# Mutating a minibinder against a DUF4259 protein

The target is a DUF4259 domain-containing protein from Kitasatospora.

Target sequence: MGTWGTGLYTDDTACDVRDAFRDALRAGADAQEAEARVLDAFAEELADPDERAVVRLALADTQSRLGRLTPSARREALALLDAGGDLERHREAGAAEVRRRAAVLRRLRTRLEGPQPEPRPLPARRPTPAQAVPGSVYAYRARSGQPYLLRVVGLADVGCSTGPVVRFLDHPGPDLPDPAALAQIPERRHHPRWKRTEVVIRDDARAERDQAGLVLVGEHPVPPLTPSPNGRTASTWAELRTYLETRDDLARTTG

Starting binder sequence: SEYWNKVEKFLSGYKTIDARIKALEKMIKIVKKKMRKANGENFAKLWEQYQILKKQKRFFKRNF

In silico complex, binder last:
């Protein structure tokens, strides 16, 4: 990412806005549709005086860098910049920080007021060296020691590429199952607390899977995956690990 | 991070995701209040804490 963005994209909300806009474009939305999805997804932040400027500025900056600046996003961002941007919130950080933030905001204004680039193709995530194979079963051992099993049930489109679709298995633990029994373990499709039943992995890489702590425990044949009419929730392996740790922790507090 | 470990321990005392989200909202409110009174290095530390709390709250809301 560019060095000019250090001030703006040191804010996690700005990063999430940028990612959400890009993801909407990757899913096939045009700029207007992608903007609408971002504004809806960040409605709570837009209602927060401390977050509203960050959302609007990050959206306009992201759109401008991609040659997809909408008239509405430009208008809203320039109005916020005319009102001082978010400098007031940074006043207590000291004069050097305020000057640095003001410089970031000035560069953004220049870009928004100037000629816009031609629409750019989205940067493709570099494909991973290997994708998880349909029929593979992986285990994640939570910090508690509880194993969580994941079955790769097929491949699906995610952004500009293809990723494995994983489903959570209903495994009582605490021991890993015999590989010969893997095909018989039911998928956890109806749970009163955990409504997420599957995810599609974006940016699948063996190194990322290994770093997340996923260990292959066996393989078995799976039927062809059918399309999902409502789409699938996307996740990285690292995000899936965090989901499983949170779920594990919540289960222990009730159990 | 050291701060995230403290937050994780604090959240472990809550039995539902909604209660954890509410706890995060309260922590965010406290950090925002402290940032308005902070300066220099102390502001930067609180700013990082604010980013961590916001990210975790959004993660919970979107994944559960």
């Amino acid at each position: 990412m560019g060095t000019w963005g250090t001030g703006l994209y040191t804010d996690d909300t700005a990063c999430d806005v940028r990612d959400a806009f890009r993801d909407a474009l990757r899913a096939g939305a045009d700029a207007q549709e992608a903007e609408a999805r971002v504004l809806d997804a960040f409605a709570e932040e837009l209602a927060d005086p401390d977050e509203r400027a960050v959302v609007r500025l990050a959206l306009a900056d992201t759109q401008s860098r991609l040659g997809r600046l909408t008239p509405s996003a430009r208008r809203e961002a320039l109005a916020l910049l005319d009102a001082g941007g978010d400098l007031e919130r940074h006043r207590e950080a000291g004069a050097a920080e305020v000057r640095r933030r003001a410089a970031v905001l000035r560069r953004l204004r220049t870009r928004l007021e100037g000629p816009q680039p031609e629409p750019r193709p989205l940067p493709a995530r570099r494909p991973t060296p290997a994708q998880a194979v349909p029929g593979s079963v992986y285990a994640y051992r939570a910090r508690s020691g509880q194993p969580y099993l994941l079955r790769v049930v097929g491949l699906a489109d995610v952004g500009c590429s293809t990723g494995p679709v994983v489903r959570f298995l209903d495994h009582p633990g605490p021991d890993l199952p015999d590989p010969a029994a893997l095909a018989q373990i039911p998928e956890r499709r109806h749970h009163p607390r955990w409504k997420r039943t599957e995810v599609v992995i974006r940016d699948d890489a063996r190194a990322e899977r290994d770093q997340a702590g996923l260990v292959l425990v066996g393989e078995h044949p799976v039927p062809p995956l059918t399309p999902s009419p409502n789409g699938r929730t996307a996740s990285t392996w690292a995000e899936l690990r965090t989901y499983l740790e949170t779920r594990d922790d919540l289960a222990r507090t009730t159990g | 991070s050291e701060y995230w470990n403290k937050v994780e321990k604090f959240l472990s005392g809550y039995k539902t995701i909604d209660a954890r989200i509410k706890a995060l909202e309260k922590m965010i409110k406290i950090v925002k209040k402290k940032m308005r009174k902070a300066n220099g290095e102390n502001f930067a530390k609180l700013w990082e804490q604010y980013q961590i709390l916001k990210k975790q709250k959004r993660f919970f809301k979107r994944n559960f």

Every structure and binding outcome here is computed, not measured.

## Step 1: Positions 56 and 61

The variant with threonine in place of Gln56 and arginine in place of Lys61, both in the binder's third helix, is a keeper, predicted to bind better. Position 56 makes no lasting contact either way. Arg61 retains lysine's salt bridge to target Glu44 and also rests against that residue, so its broad guanidinium group may explain the gain. This becomes the working design.

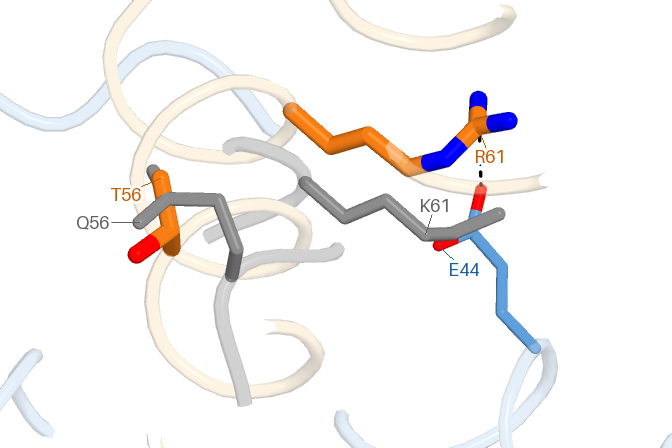
Arginine at 61 and threonine at 56 with target Glu44, showing old side chains in gray, new ones in orange and target residues in blue. The close-ups each come from a single predicted structure, whose polar contacts are dashed; only those that persist from model to model count as bonds in the text.

## Step 2: Positions 55 and 59

There is reason to expect that arginine in place of Lys55 and methionine in place of Phe59 make binding stronger. Both sit in helix 3. Arg55 preserves salt bridges to target Asp12 and Glu239 and adds packing against the latter, while Met59 meets the same target residues as phenylalanine: Val199, Thr233 and Tyr243. Both mutations are carried forward.

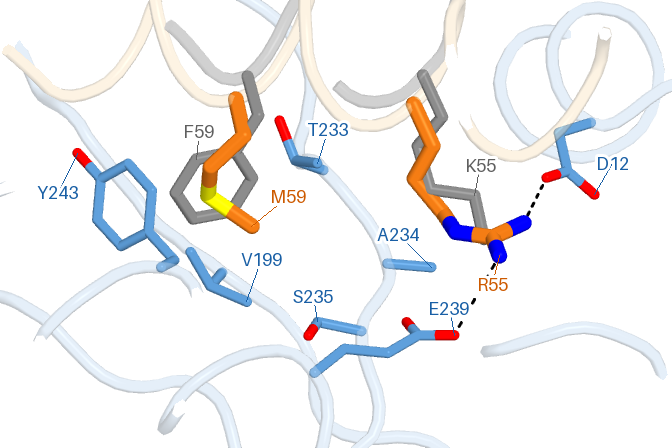
Arginine at 55 and methionine at 59 with target Asp12, Val199, Glu239 and Tyr243.

## Step 3: Positions 50, 54 and 63

With tryptophan in place of Tyr50, histidine in place of Lys54 and isoleucine in place of Asn63, all in helix 3, predicted affinity is far lower than the working design's. Tyr50's hydrogen bond to target Glu51 disappears, as do Lys54's salt bridges to target Asp11 and Glu51. Shorter and mostly uncharged, histidine is probably a poor partner for these carboxylates. Ile63 finds nonpolar contacts, but the backbone hydrogen bonds at that position are lost.

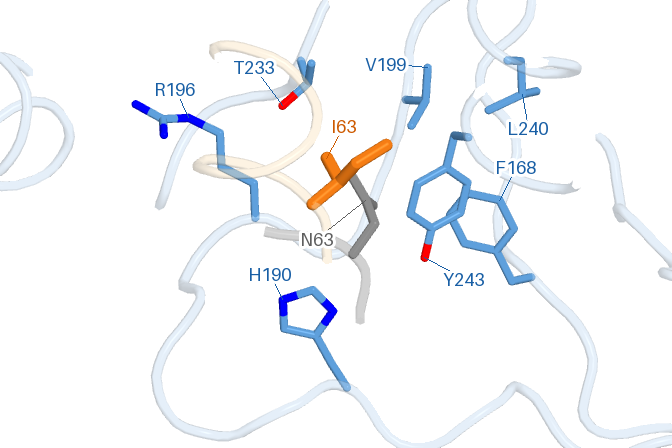
Isoleucine at 63 with target Phe168, Val199, Thr233 and Tyr243.

## Step 4: Positions 54, 61 and 62

As far as predicted binding goes, arginine in place of Lys54, asparagine in place of Arg61 and leucine in place of Arg62 are together highly detrimental. The binder can no longer be placed reliably, so the new contacts are unknown. The mutations strip two positive charges from helix 3, where Arg61 pairs with target Glu44 and Arg62 hydrogen-bonds to the backbone of target Ala41. Whether arginine alone would suit position 54 remains open.

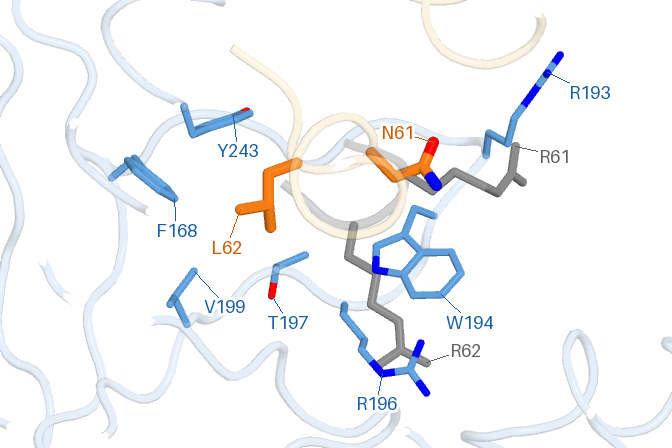
Leucine at 62 and asparagine at 61 with target Arg193, Trp194 and Arg196.

## Step 5: Positions 15 and 37

Should the binder acquire methionine in place of Lys15 and arginine in place of Lys37, the complex is predicted to be much less stable. Met15, in a loop, settles against target Thr253, while position 37 in helix 2 still only grazes target Glu92. These peripheral contacts do not explain the decline, though farther away binder Arg58 loses a salt bridge to target Glu51.

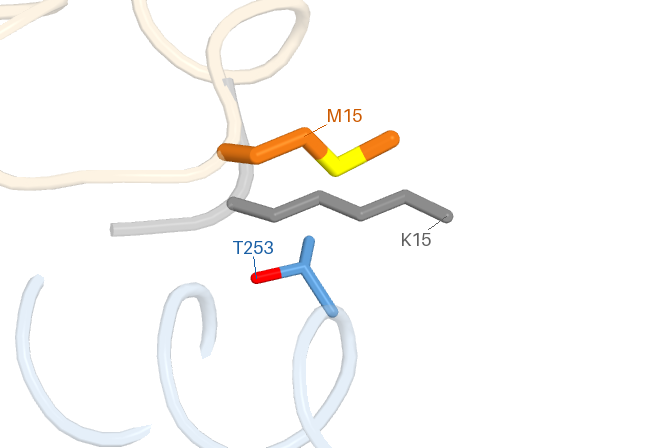
Methionine at 15 with target Thr253.

## Step 6: Positions 59 and 61

The variant with phenylalanine in place of Met59 and lysine in place of Arg61 is one to drop, predicted to bind worse. Phe59 keeps target Tyr243 but trades Val199 and Thr233 for Glu239 and Thr242. Lys61 still pairs with target Glu44, but its backbone no longer hydrogen-bonds to target Trp194. Either reversion could be responsible.

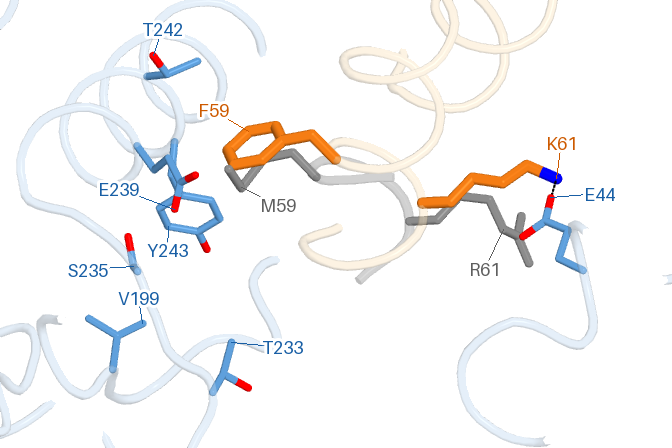
Phenylalanine at 59 and lysine at 61 with target Glu44, Glu239, Thr242 and Tyr243.

## Step 7: Positions 55 and 64

Alanine in place of Arg55 and aspartate in place of Phe64 can be expected to make binding much weaker. No trustworthy arrangement of the complex emerges. Alanine cannot bridge target Asp12 and Glu239, and aspartate puts a charge where the binder's terminal ring lies against target Tyr243, Arg247 and Leu250. Both electrostatic and nonpolar anchoring presumably suffer.

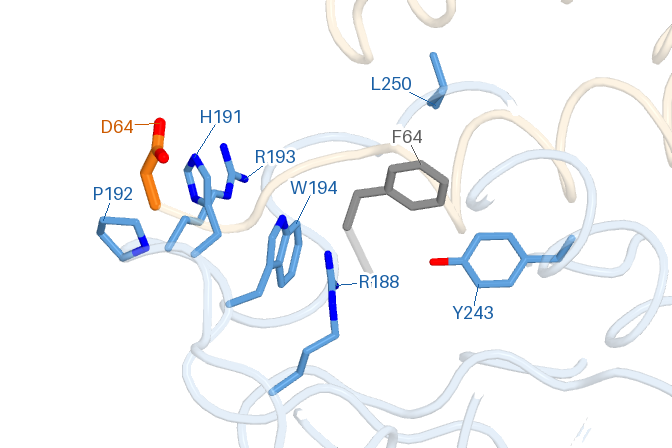
Aspartate at 64, overlaid on the working design's pose, with target Trp194, Tyr243 and Leu250.

## Step 8: Positions 12 and 50

With asparagine in place of Ser12 and aspartate in place of Tyr50, affinity appears from the model to be far lower. Position 12, in helix 1, has little contact to lose. At 50, a hydrogen bond to target Glu51 gives way to a negative charge beside it, and binder Lys54 loses its salt bridge to target Asp11. Repulsion at this acidic patch is the likely cause.

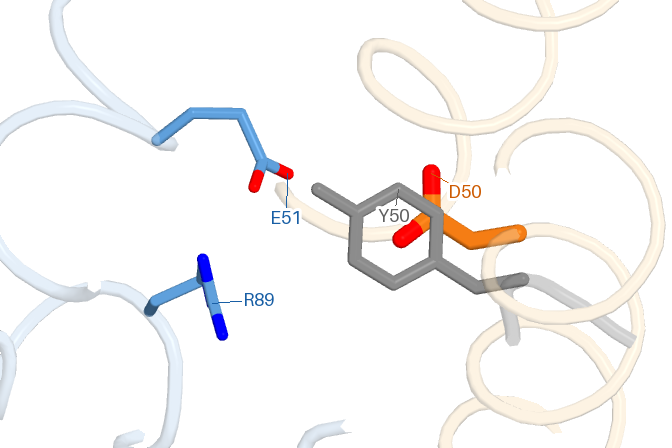
Aspartate at 50 with target Glu51 and Arg89.

## Step 9: Positions 20, 61 and 64

For binding, tyrosine in place of Arg20, glutamine in place of Arg61 and leucine in place of Phe64 are computed to be detrimental. Tyr20, in helix 2, keeps contact with target Leu250 but forfeits a salt bridge to Asp249. Gln61 offers target Glu44 a hydrogen bond without a countercharge. Leu64 leaves the target's Tyr243 surface for His191, suggesting that a smaller side chain covers that surface poorly.

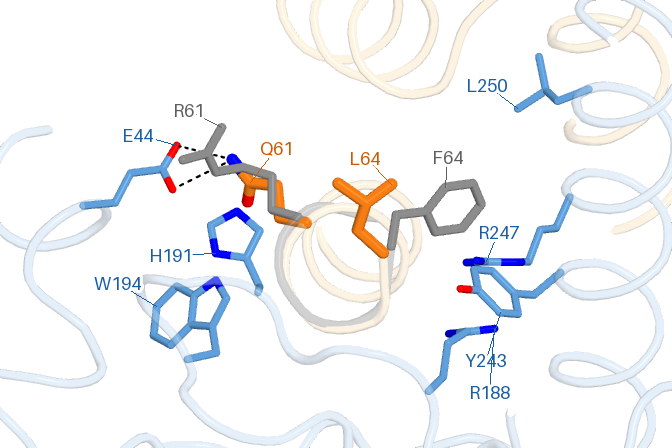
Leucine at 64 and glutamine at 61 with target Glu44, His191, Tyr243 and Leu250.

## Step 10: Positions 63 and 64

Given tyrosine in place of both Asn63 and Phe64, the modelled complex is much less stable. The new C-terminal rings make plenty of contacts: Tyr63 hydrogen-bonds to target Ser235, and Tyr64 lies against target Trp194 and Tyr243. However, the binder moves, and its Met59 loses target Val199 and Thr233. Bulky Tyr63, now against Val199 itself, may be crowding it out.

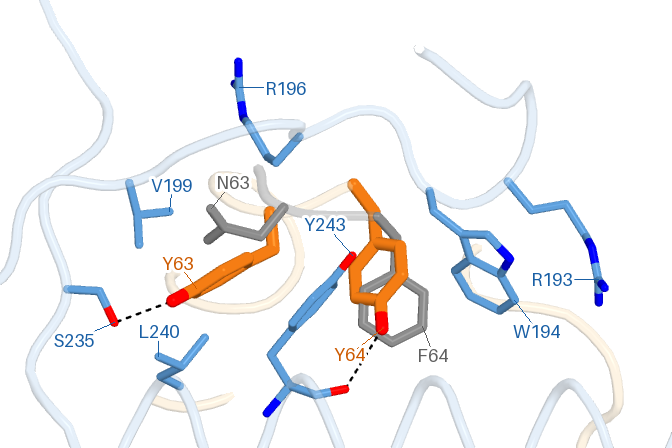
Tyrosines at 63 and 64 with target Trp194, Val199, Ser235 and Tyr243.

## Step 11: Positions 8 and 51

The variant with asparagine in place of Glu8 and histidine in place of Gln51 is set aside, as it is predicted to bind far worse. Position 8, in helix 1, is marginal before and after. In helix 3, Gln51 lies against target Asp11 and hydrogen-bonds to the backbone of Asp12, whereas histidine merely brushes them, perhaps because its ring cannot mimic the flexible amide. The binder is displaced, and its Trp47 loses target Thr10 and Asp11.

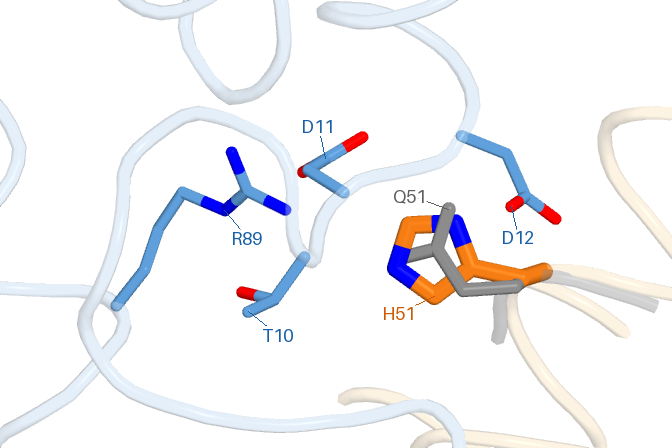
Histidine at 51 with target Thr10, Asp11, Asp12 and Arg89.

## Step 12: Positions 55 and 60

There is reason to expect that glutamine in place of Arg55 and leucine in place of Phe60 greatly weaken binding. Leu60 keeps phenylalanine's partners, target Tyr243 and Thr246. Gln55 gains a hydrogen bond to the backbone of target Ala234 but surrenders the salt bridges to Asp12 and Glu239. As in step 7, the missing charge is a plausible cause.

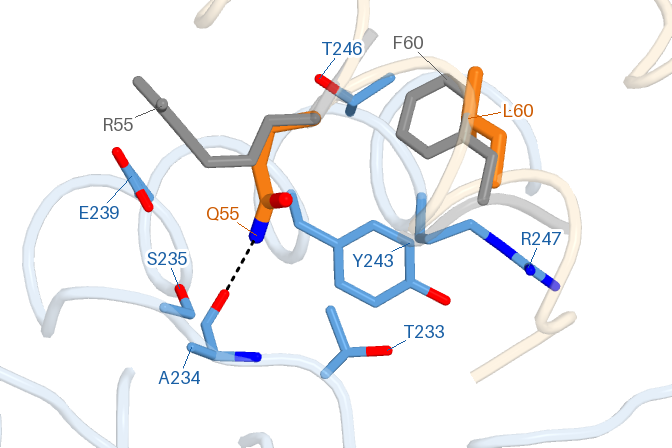
Glutamine at 55 and leucine at 60 with target Ala234, Glu239, Tyr243 and Thr246.

## Step 13: Positions 20, 43 and 59

With glutamine in place of Arg20, tyrosine in place of Phe43 and phenylalanine in place of Met59, predicted affinity is higher than the working design's. In helix 3, Phe43 touches only target Ala93, whereas tyrosine also reaches target Trp4, His90 and Glu92, and its hydroxyl allows a hydrogen bond to His90. Phe59 keeps methionine's partners and adds target Leu240, so phenylalanine can fit here despite step 6. Gln20 gives up the salt bridge to target Asp249, which is apparently dispensable. All three mutations enter the working design, with their separate contributions unknown.

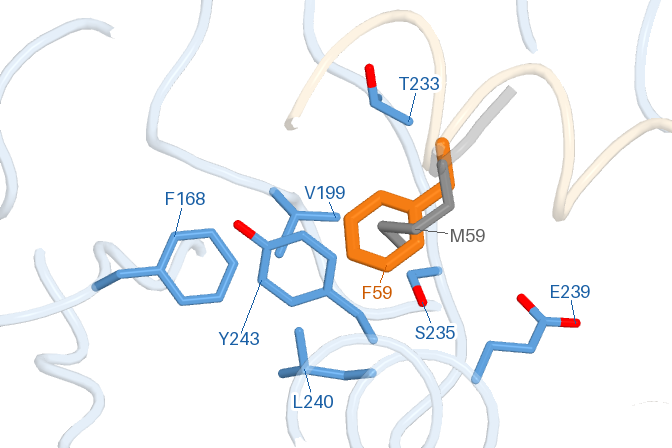
Phenylalanine at 59 with target Val199, Thr233, Leu240 and Tyr243.

## Step 14: Positions 36, 39 and 55

As far as modelled binding goes, phenylalanine in place of Arg36, valine in place of Asn39 and glutamate in place of Arg55 are severely detrimental. The binder's position becomes uncertain. Arg36 in helix 2 and Asn39 in the following loop only skim target Glu92, so suspicion falls on Glu55, whose charge should repel target Asp12 and Glu239.

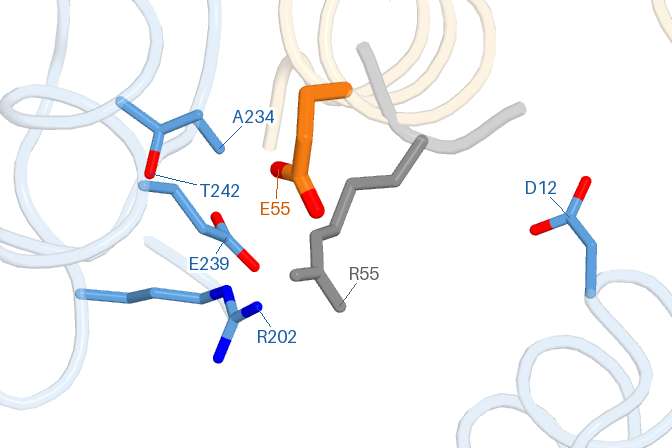
Glutamate at 55 with target Asp12, Arg202 and Glu239.

## Step 15: Positions 55 and 58

Assuming isoleucine in place of Arg55 and histidine in place of Arg58, the complex is expected to be far less stable. Again no dependable binding mode is found. Arg58, one helical turn beyond Arg55, forms salt bridges with target Asp16 and Glu45 and a hydrogen bond with Thr13. Neither replacement has the reach or charge that this acidic surface seems to require.

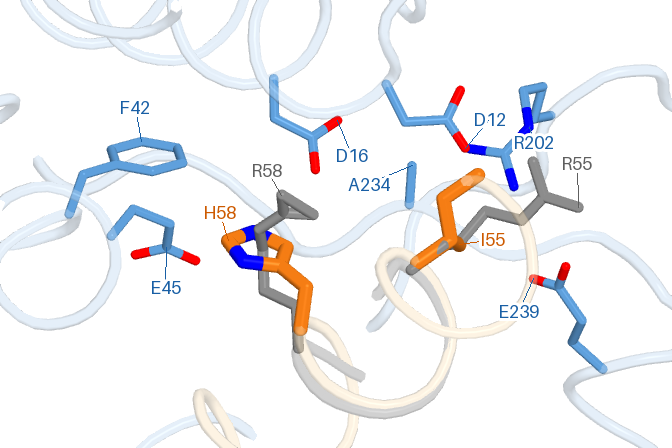
Histidine at 58 and isoleucine at 55, overlaid on the working design's pose, with target Asp12, Asp16, Glu45 and Glu239.

## Step 16: Positions 47 and 48

The variant with glycine in place of Trp47 and asparagine in place of Glu48 is discarded, with far worse binding predicted. Trp47's indole lies against target Trp4, Asp11 and His90, and Glu48 against target Met1. Neither replacement holds any contact. Glycine removes a large packing surface and may also loosen helix 3.

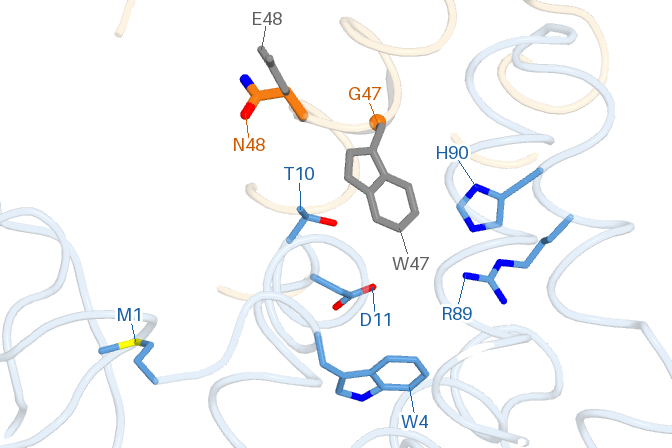
Glycine at 47 and asparagine at 48 with target Met1, Trp4, Asp11 and His90.

## Step 17: Positions 38, 43 and 61

Valine in place of Ala38, serine in place of Tyr43 and tyrosine in place of Arg61 are expected to make binding much weaker. Loop position 38 stays peripheral. Ser43 loses all of tyrosine's contacts around target His90, presumably being too short. Tyr61 hydrogen-bonds to target Glu44 and leans on Arg193 and Trp194, but the salt bridges to Glu44 and Glu45 are gone, and the binder sits differently.

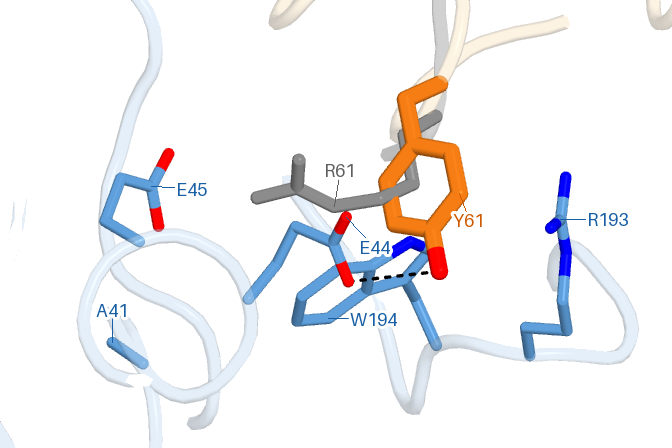
Tyrosine at 61 with target Glu44, Glu45, Arg193 and Trp194.

## Step 18: Positions 8, 41 and 61

With glutamine in place of Glu8, tyrosine in place of Glu41 and histidine in place of Arg61, computed affinity is far lower. Gln8 moves its hydrogen bond from target Thr242 to Thr246, and Tyr41, early in helix 3, finds no partner. His61 reduces the salt bridges with target Glu44 and Glu45 to a hydrogen bond with Glu44, and the binder slides. Lost charge at 61 again plausibly contributes.

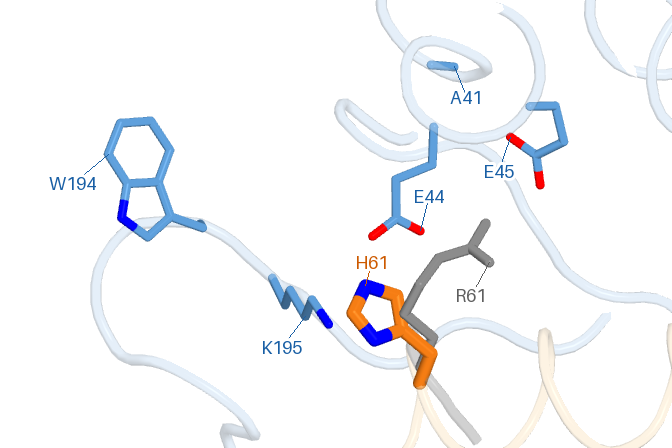
Histidine at 61 with target Glu44, Glu45 and Trp194.

## What this target wants from a binder

The best design comes from step 13 and is predicted to bind far better than the start, with a confidently modelled interface. It differs from the start by Gln20, Tyr43, Arg55, Thr56 and Arg61.

Final binder sequence: SEYWNKVEKFLSGYKTIDAQIKALEKMIKIVKKKMRKANGENYAKLWEQYQILKRTKRFFRRNF

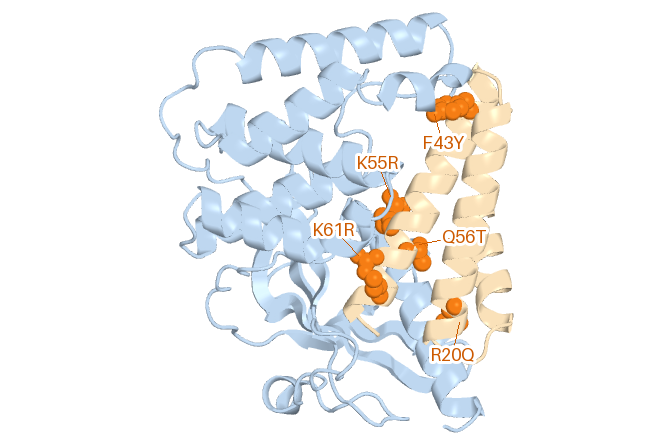
The final complex, with the target pale blue, the binder pale orange and side chains that differ from the start as orange spheres.

The predictions favor an interface carried by binder helix 3, with long, positive side chains facing the target's carboxylates: Lys54 for Asp11 and Glu51, Arg55 for Asp12 and Glu239, Arg58 for Asp16 and Glu45, and Arg61 for Glu44 and Glu45. Binder Tyr50 and Gln51 add hydrogen bonds, to target Glu51 and the Asp12 backbone respectively.

They also favor aromatic packing on either side of this charged stretch. Binder Tyr43 and Trp47 meet target Trp4 and His90, while Phe59, Phe60 and Phe64 gather around target Tyr243. Methionine also serves at 59, and compact asparagine is preferred at 63.

Because mutations always come in groups, each preference is an inference. The predictions argue against acidic residues at 50, 55 or 64, loss of positive charge at 54, 55, 58 or 61, small side chains at 43 or 47, and extra bulk at the C-terminus that displaces the binder.